Researcher: The target is a dienelactone hydrolase domain-containing protein from flowering plants, possibly just one domain of it, and the binder is an 88-residue minibinder.

Target sequence: MEENGRGKVVLELAKSSEIEAAVLCHPSFVNVDDMKGVKCPISILGAENDHISPPELLKQFEQALSSTSEERHIVKIFPGVAHGWTVRHKADDAAAVKRAQEAHQDMLNWFIQHVKKEHVN

Starting binder: MDEFERLIDFFRRAFSGFRVRVEFRRDEEEDVYMLDLELESGLRFRIYIDKNDDIYAVLRGRDRTDERRRETFAEALERLSELVSADR

Predicted starting complex, target first:
């Protein structure tokens, strides 16, 4: 089976009961309807300066998740970065590297908390 | 895409001490990079990086009763997080 449309593919998987958690970084060419029916905790990490998935679109994603899913979700907008900052940056630009690593850290932390059992007192 | 290759290398190093299967795939029709880790418990972690520079990551699992293996996987992710922070 061939995997098509990476963002839409991940969101379709997230509507099944097979996914424990998901993270999307500056997702491209997905729409609000794609968020409806997600059955796993999902984190969306977006860029403040993004023409493809601007903050206002990501806020609509957050609203759709809140109204159609019982699972935890976070939509976080990173200031001062552009689409693709998590992958594309000049190697000699230490500030850009650090900003990308902040998103990678948030992604890893999302999975860490959903793999480990949370204690409730 | 040197940053992607660095990320793949970080995952390989972080999980080299675990009994996992690490696979790297490139989609024949599209420039999609996949890192795919499968633990003995059936827990799977997959990262996509596509030609739009998007990152998508999913954690797929079946066995919530295997708490020790989940904790071991979480420890590997924490180590990877430390390696990413130190790569300057």

Where does the binder sit?

Modeller: Its fourth strand pairs with the target's backbone from E20 to C25. Around this lie the target's R6 and V10, its loops bearing S28 and V87, and a helix presenting M107, L108 and F111. All structures and binding effects here are computed, not measured. Each trial makes swaps in the binder and is compared with the baseline, the best design so far.

Researcher: Can E3H with Y56R be regarded as beneficial for engaging the target?

Modeller: No, it is predicted to be detrimental. Binder loop residue 3 moves from the target's H89 to its V87 and R88. On strand 4, the new arginine keeps most of the tyrosine's contacts, but puts positive charge beside target R6. Repulsion is plausible, though either swap could be responsible.

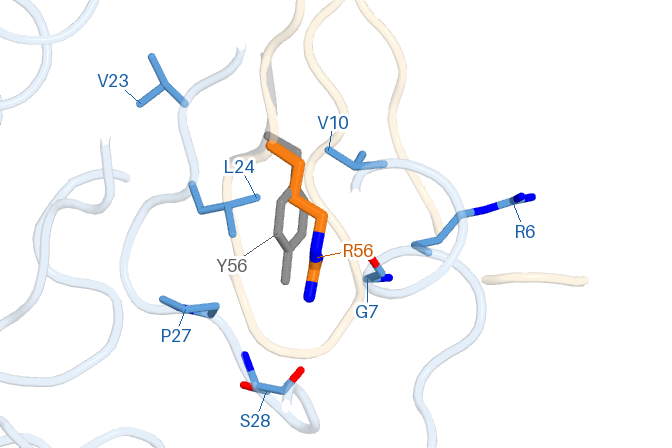
Y56R near target R6, V10 and L24, with the old side chain gray, the new one orange and target residues blue. Each close-up shows one of several predicted models, with close polar atoms joined by dashes; some don't hold up in repeat predictions, and the text doesn't count them.

Researcher: Is E3Q with R60K harmful or helpful to the complex?

Modeller: Neither; the prediction is roughly neutral. Binder Q3 leaves target H89 and only grazes V87. On strand 4, K60 keeps target I19 but loses E18. Those contacts seem dispensable, and the baseline stays.

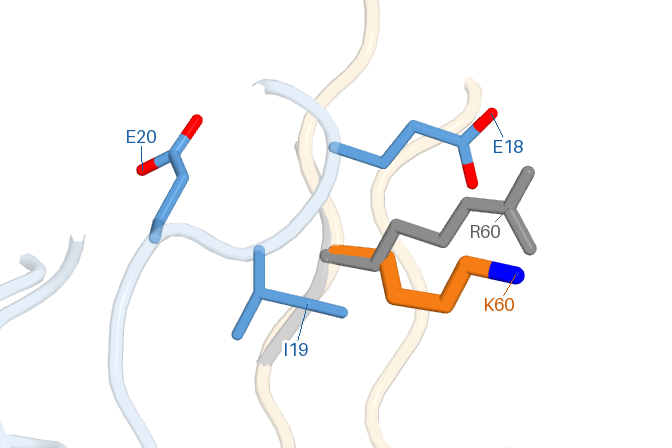
R60K beside target E18, I19 and E20.

Researcher: Does the S81N, R88Q variant hold the target more tightly?

Modeller: Seemingly yes, by prediction, and it becomes the baseline. In helix 2, binder S81 hydrogen-bonds to target Q105 and lies against L108, whereas asparagine just brushes I112. Binder residue 88 has no lasting contact in either form. Elsewhere, binder F4 gains target V87 and binder R6 gains target H89, so the benefit may come from the binder settling differently.

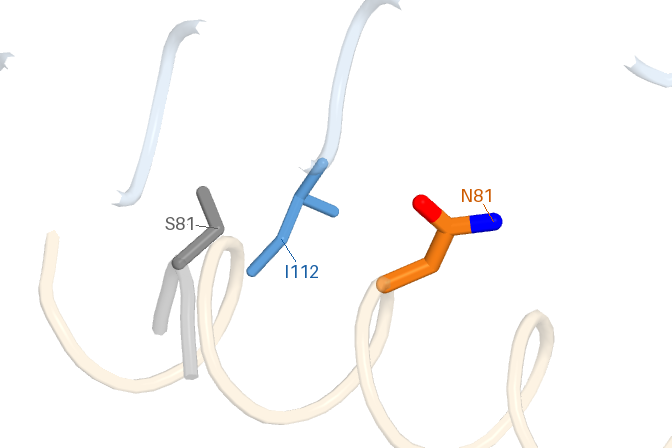
S81N near target I112, with the old binder overlaid on the new pose.

Researcher: Can N52L with A57E be considered beneficial?

Modeller: No, it is predicted to be severely detrimental, and the binder cannot be placed reliably. In the baseline, the binder's loop residue N52 rests against target S28 and F29, while its A57 pairs with target V23 and touches F111. Glutamate probably forces bulk and charge into a snug, oily spot, though the leucine may contribute.

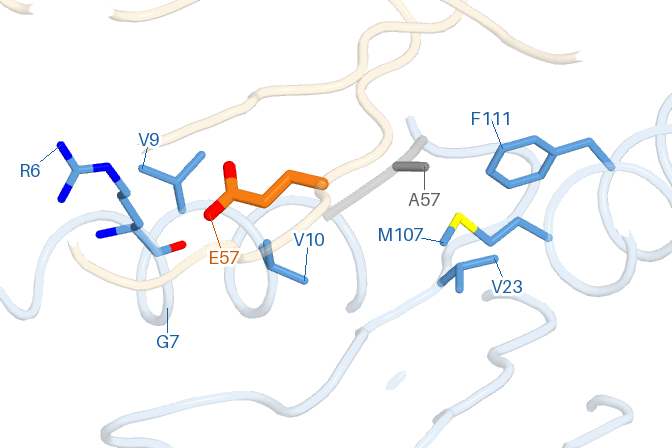
A57E amid target V10, V23, M107 and F111.

Researcher: Is D63S harmful or helpful?

Modeller: Helpful in the prediction, so it joins the baseline. Neither side chain in this binder loop stays in touch with the target, and the contacts leave the gain unexplained.

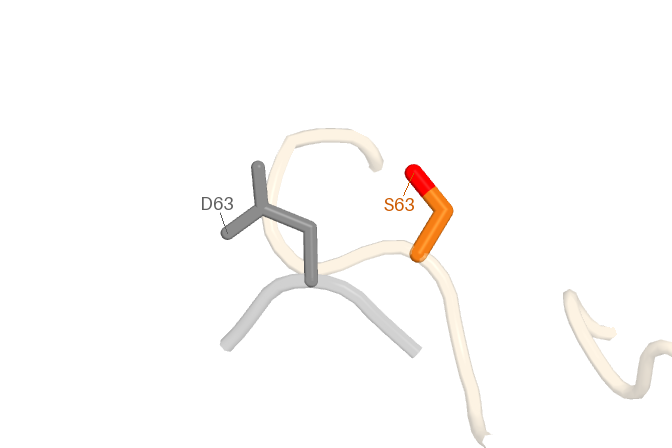
D63S, with no target residue close enough to draw.

Researcher: Does the Y56E, V58I variant grip more tightly?

Modeller: Seemingly yes; the predicted grip improves, and both swaps carry forward. Binder E56 still meets target R6, G7, V10 and L24, gives up P27, and moves its hydrogen bond from the backbone of S28 to that of G7. Negative charge may suit the neighbourhood of target R6, consistent with arginine faring worse here. Further along strand 4, I58 offers a larger hydrophobic group to the same target V10 and I19. Neither swap can take sole credit.

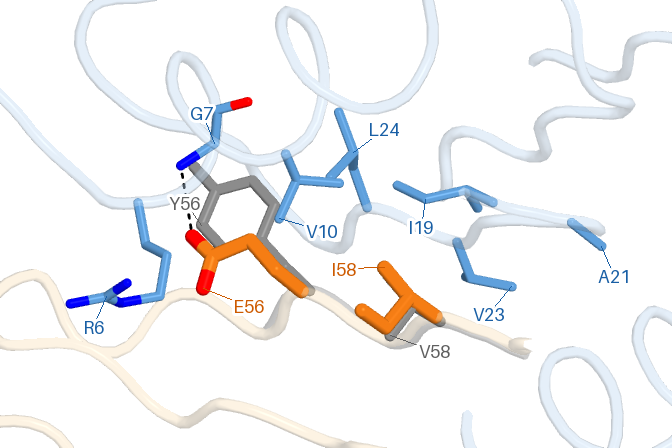
Y56E and V58I facing target R6, G7, V10, I19 and L24.

Researcher: Can R62A with F73L be regarded as beneficial?

Modeller: No, the predicted detriment is large. Binder loop residue 62 has no persistent contact before or after. In helix 2, leucine touches target V115 where phenylalanine reaches H119, and binder L43 and I47 lose target V115 and M107. The smaller side chain may disturb packing, but its share is uncertain.

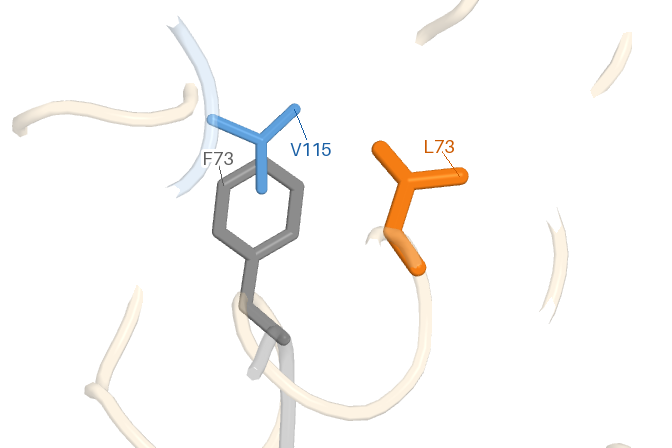
F73L near target V115, with the old binder overlaid on the new pose.

Researcher: Is R64K with R70F harmful or helpful?

Modeller: Very harmful, as modelled. Binder loop residue 64 stays clear of the target. In helix 2, R70 hydrogen-bonds to the backbone of target N121; phenylalanine cannot, and lies against V115 instead. Binder F11 also loses target M107 and L108, suggesting that the disturbance spreads.

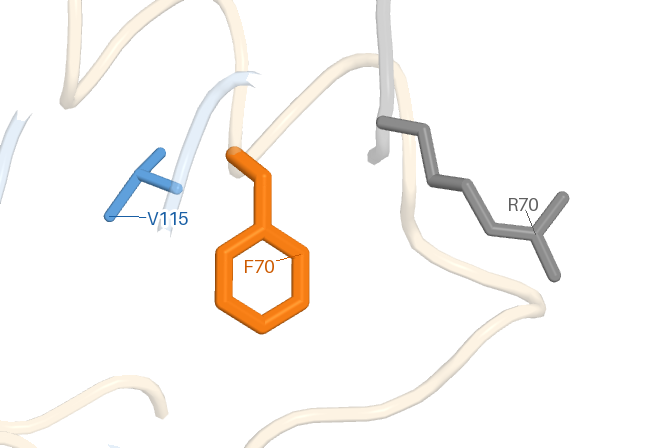
R70F near target V115, with the old binder overlaid on the new pose.

Researcher: Does the E30Y, I55L variant hold on more tightly?

Modeller: Seemingly not; its predicted grip loosens sharply. The binder's loop residue E30 forms a salt bridge with target R6, which neutral tyrosine only skims. On strand 4, L55 keeps the backbone pairing with target C25 but drops M107. Both a charge pair and hydrophobic packing go, and either could matter.

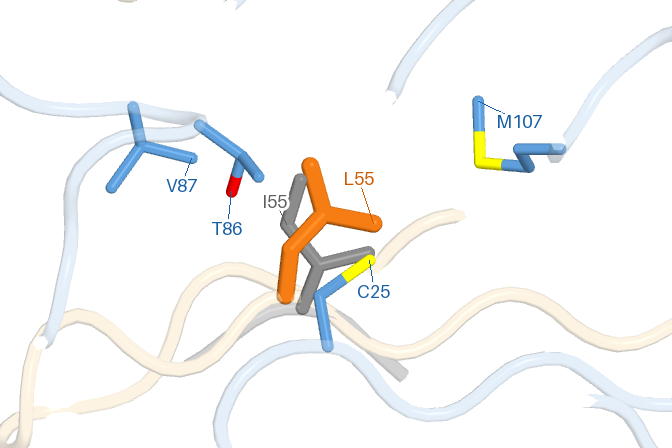
I55L among target C25, T86, V87 and M107.

Researcher: Can R70F with E78N be considered beneficial?

Modeller: No, it is computed to be detrimental. Binder residue 70 again loses target N121, now with no replacement, while residue 78 in the same helix has no regular partner either way. Two setbacks involving R70F suggest the arginine is useful, without isolating it.

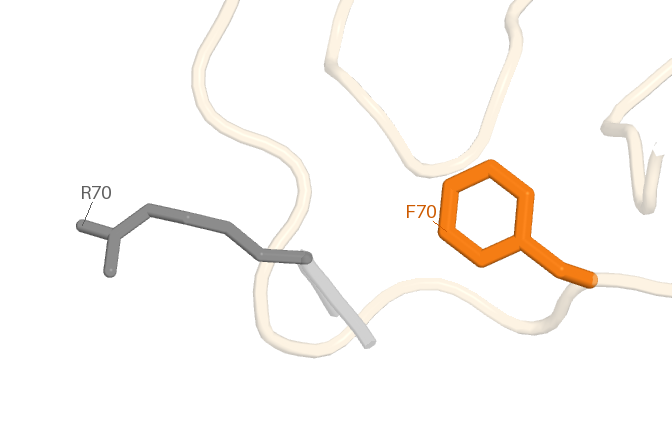
R70F, with the old binder overlaid on the new pose and no target residue close enough to draw.

Researcher: Is E30Y with Y48F harmful or helpful?

Modeller: Strongly harmful, according to the prediction. Binder residue 30 again gives up its salt bridge. On strand 3, Y48 lies against target R6 and V10, but phenylalanine, lacking the hydroxyl, holds neither. Binder K51 and N52 also lose hydrogen bonds to target N4, so this whole corner appears to loosen.

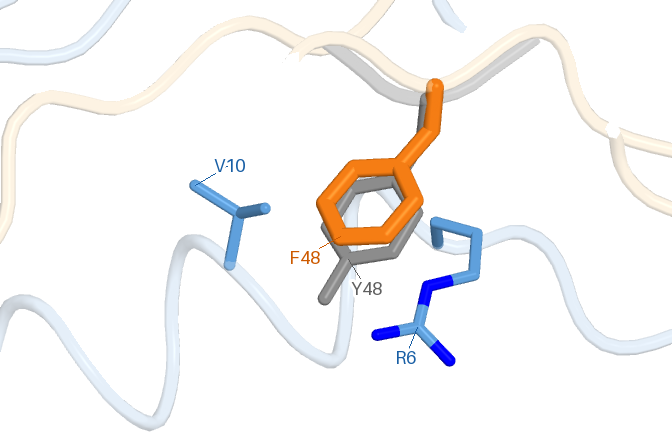
Y48F beside target R6 and V10.

Researcher: Does the V32E variant bind more tightly?

Modeller: Seemingly not; the modelled grip loosens. On binder strand 2, valine rests against target R6. Glutamate forms a salt bridge with it instead, but binder E30 loses its own. The acids probably compete for the arginine, so the swap merely relocates a charge pair while crowding negative charges together.

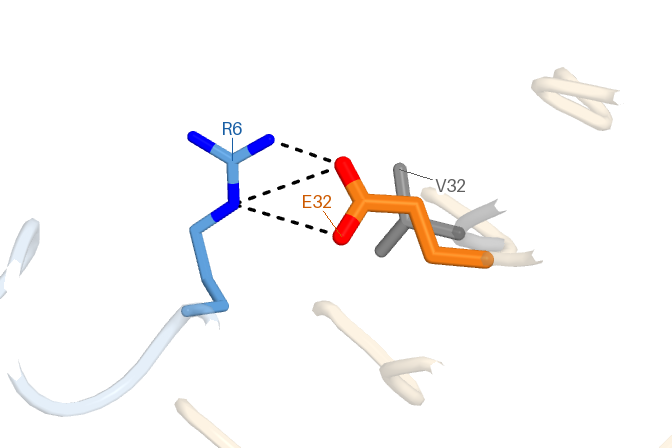
V32E next to target R6.

Researcher: Can I55L with A57V be regarded as beneficial?

Modeller: No, it is expected to be highly detrimental. Both binder residues keep their backbone pairing, but target M107 passes from residue 55 to residue 57. Binder I47 loses that methionine too, and binder F11 loses target L108. Reshaping these side chains may keep neighbouring ones from seating properly.

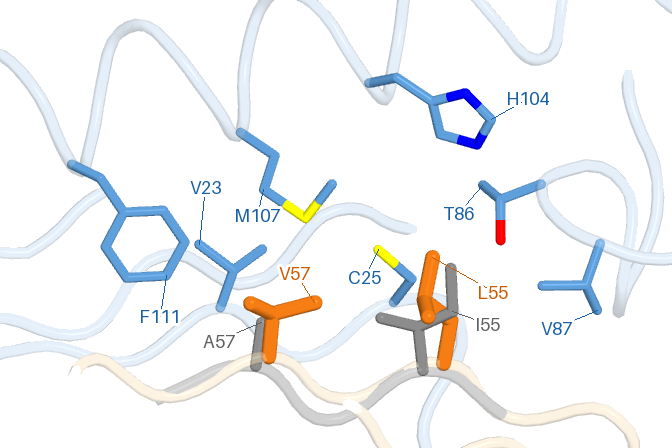
I55L and A57V against target V23, C25, V87, M107 and F111.

Researcher: Is Y48F with I55L harmful or helpful?

Modeller: Harmful, by a wide predicted margin. Here both keep their partners: target R6 and V10 for binder F48, and target C25, V87 and M107 for binder L55. The losses lie elsewhere, with binder F11, I47 and N52 releasing target L108, M107 and N4 respectively. Conservative swaps can apparently unsettle their surroundings.

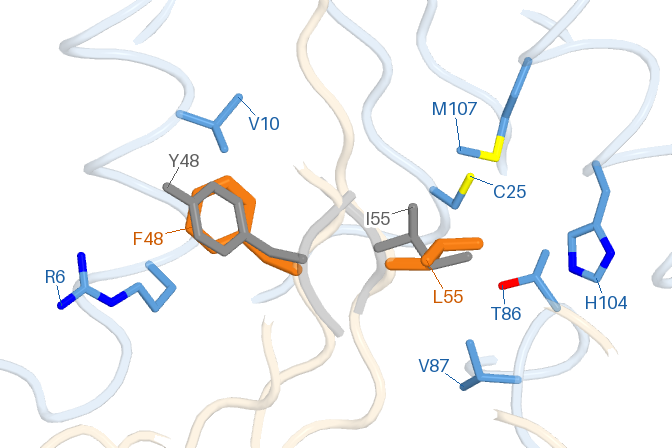
Y48F and I55L with target R6, V10, C25, V87 and M107.

Researcher: Does I55L alone give a tighter hold?

Modeller: Seemingly not; the computed grip weakens, though less than in the pairs containing it. Leucine retains isoleucine's contacts, yet binder F11 and I47 lose target M107, and binder A14 loses target L108. Isoleucine branches nearer the backbone, which generally suits strands and may fit this hydrophobic cluster better.

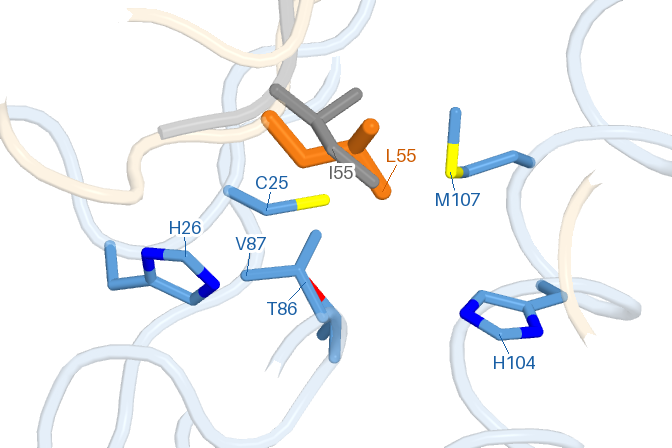
I55L surrounded by target C25, V87, H104 and M107.

Researcher: Can R62A with E78N be considered beneficial?

Modeller: No, the prediction is much worse. Neither original binder residue has a stable target contact, and N78 only brushes target I112 and K116. Yet the binder shifts, its V32, Y48 and K51 losing target R6, V10 and N4. Local contacts don't explain this, although both trials containing R62A fare very poorly.

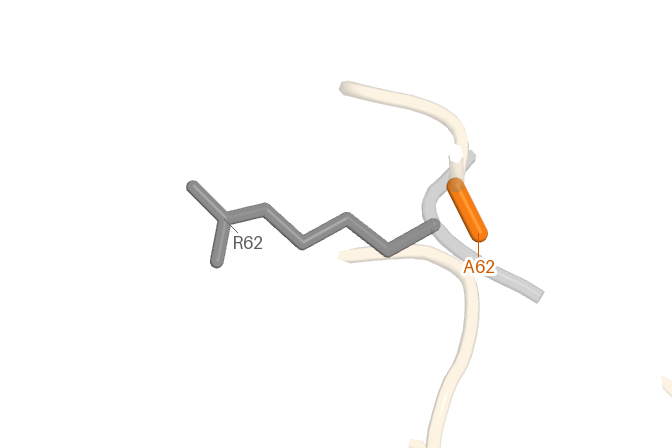
R62A, with no target residue close enough to draw.

Researcher: Is E30Y alone harmful or helpful?

Modeller: Harmful, with a large predicted loss. The salt bridge to target R6 vanishes and tyrosine finds no lasting partner. The binder shifts, and its I47, Y48 and I49 lose target M107, R6 and V87. The glutamate likely helps anchor the pose, and this swap could suffice to explain the earlier setbacks containing it.

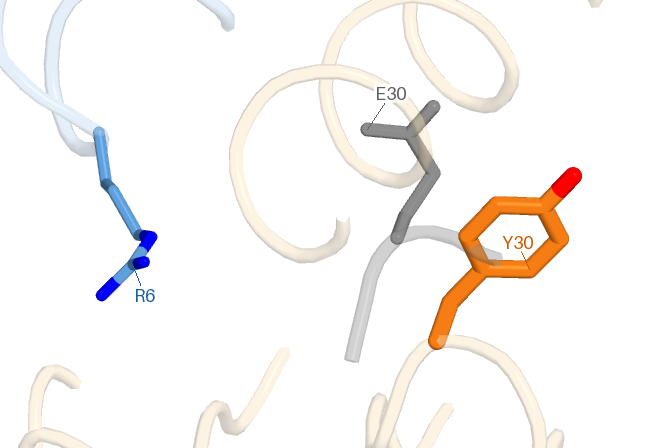
E30Y near target R6.

Researcher: Which design comes out best overall?

Modeller: The one carrying Y56E, V58I, D63S, S81N and R88Q. It is predicted to bind far better than the start, with a confidently modelled interface.

Final binder: MDEFERLIDFFRRAFSGFRVRVEFRRDEEEDVYMLDLELESGLRFRIYIDKNDDIEAILRGRSRTDERRRETFAEALERLNELVSADQ

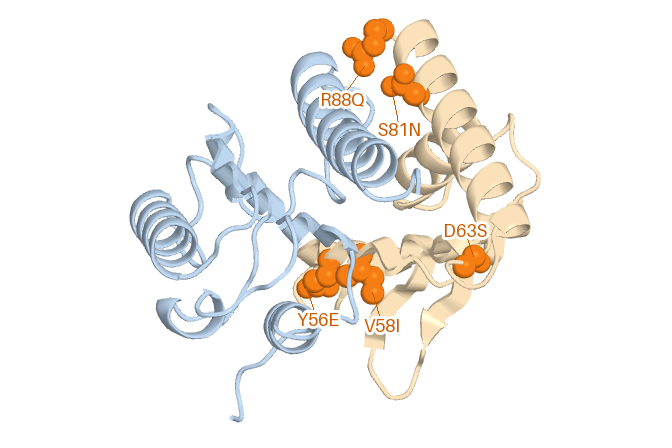
The final complex, with the target pale blue, the binder pale orange and side chains that differ from the start as orange spheres.

Researcher: So what does this target want from a binder?

Modeller: The predictions favor a strand that pairs with target E20 to C25 through binder I55, A57 and L59, with binder D54 alongside hydrogen-bonding to target H26, S28 and H83. Position 55 prefers isoleucine to leucine, and 57 probably needs to stay small and uncharged. Hydrophobic binder residues, including F11, F45 and I47, cover target M107, L108 and F111.

Around target R6, they favor glutamate at binder position 30 and valine at 32. Paired swaps more tentatively support Y48, E56 and I58 in the binder, along with keeping its R62, R70 and F73. Serine at 63 helps, as does N81 together with Q88, for reasons that remain unclear.

They argue against tyrosine at binder position 30, a competing acid at 32, and probably positive charge at 56. Above all, they favor preserving the charge pair with target R6 and the close hydrophobic fit around target M107.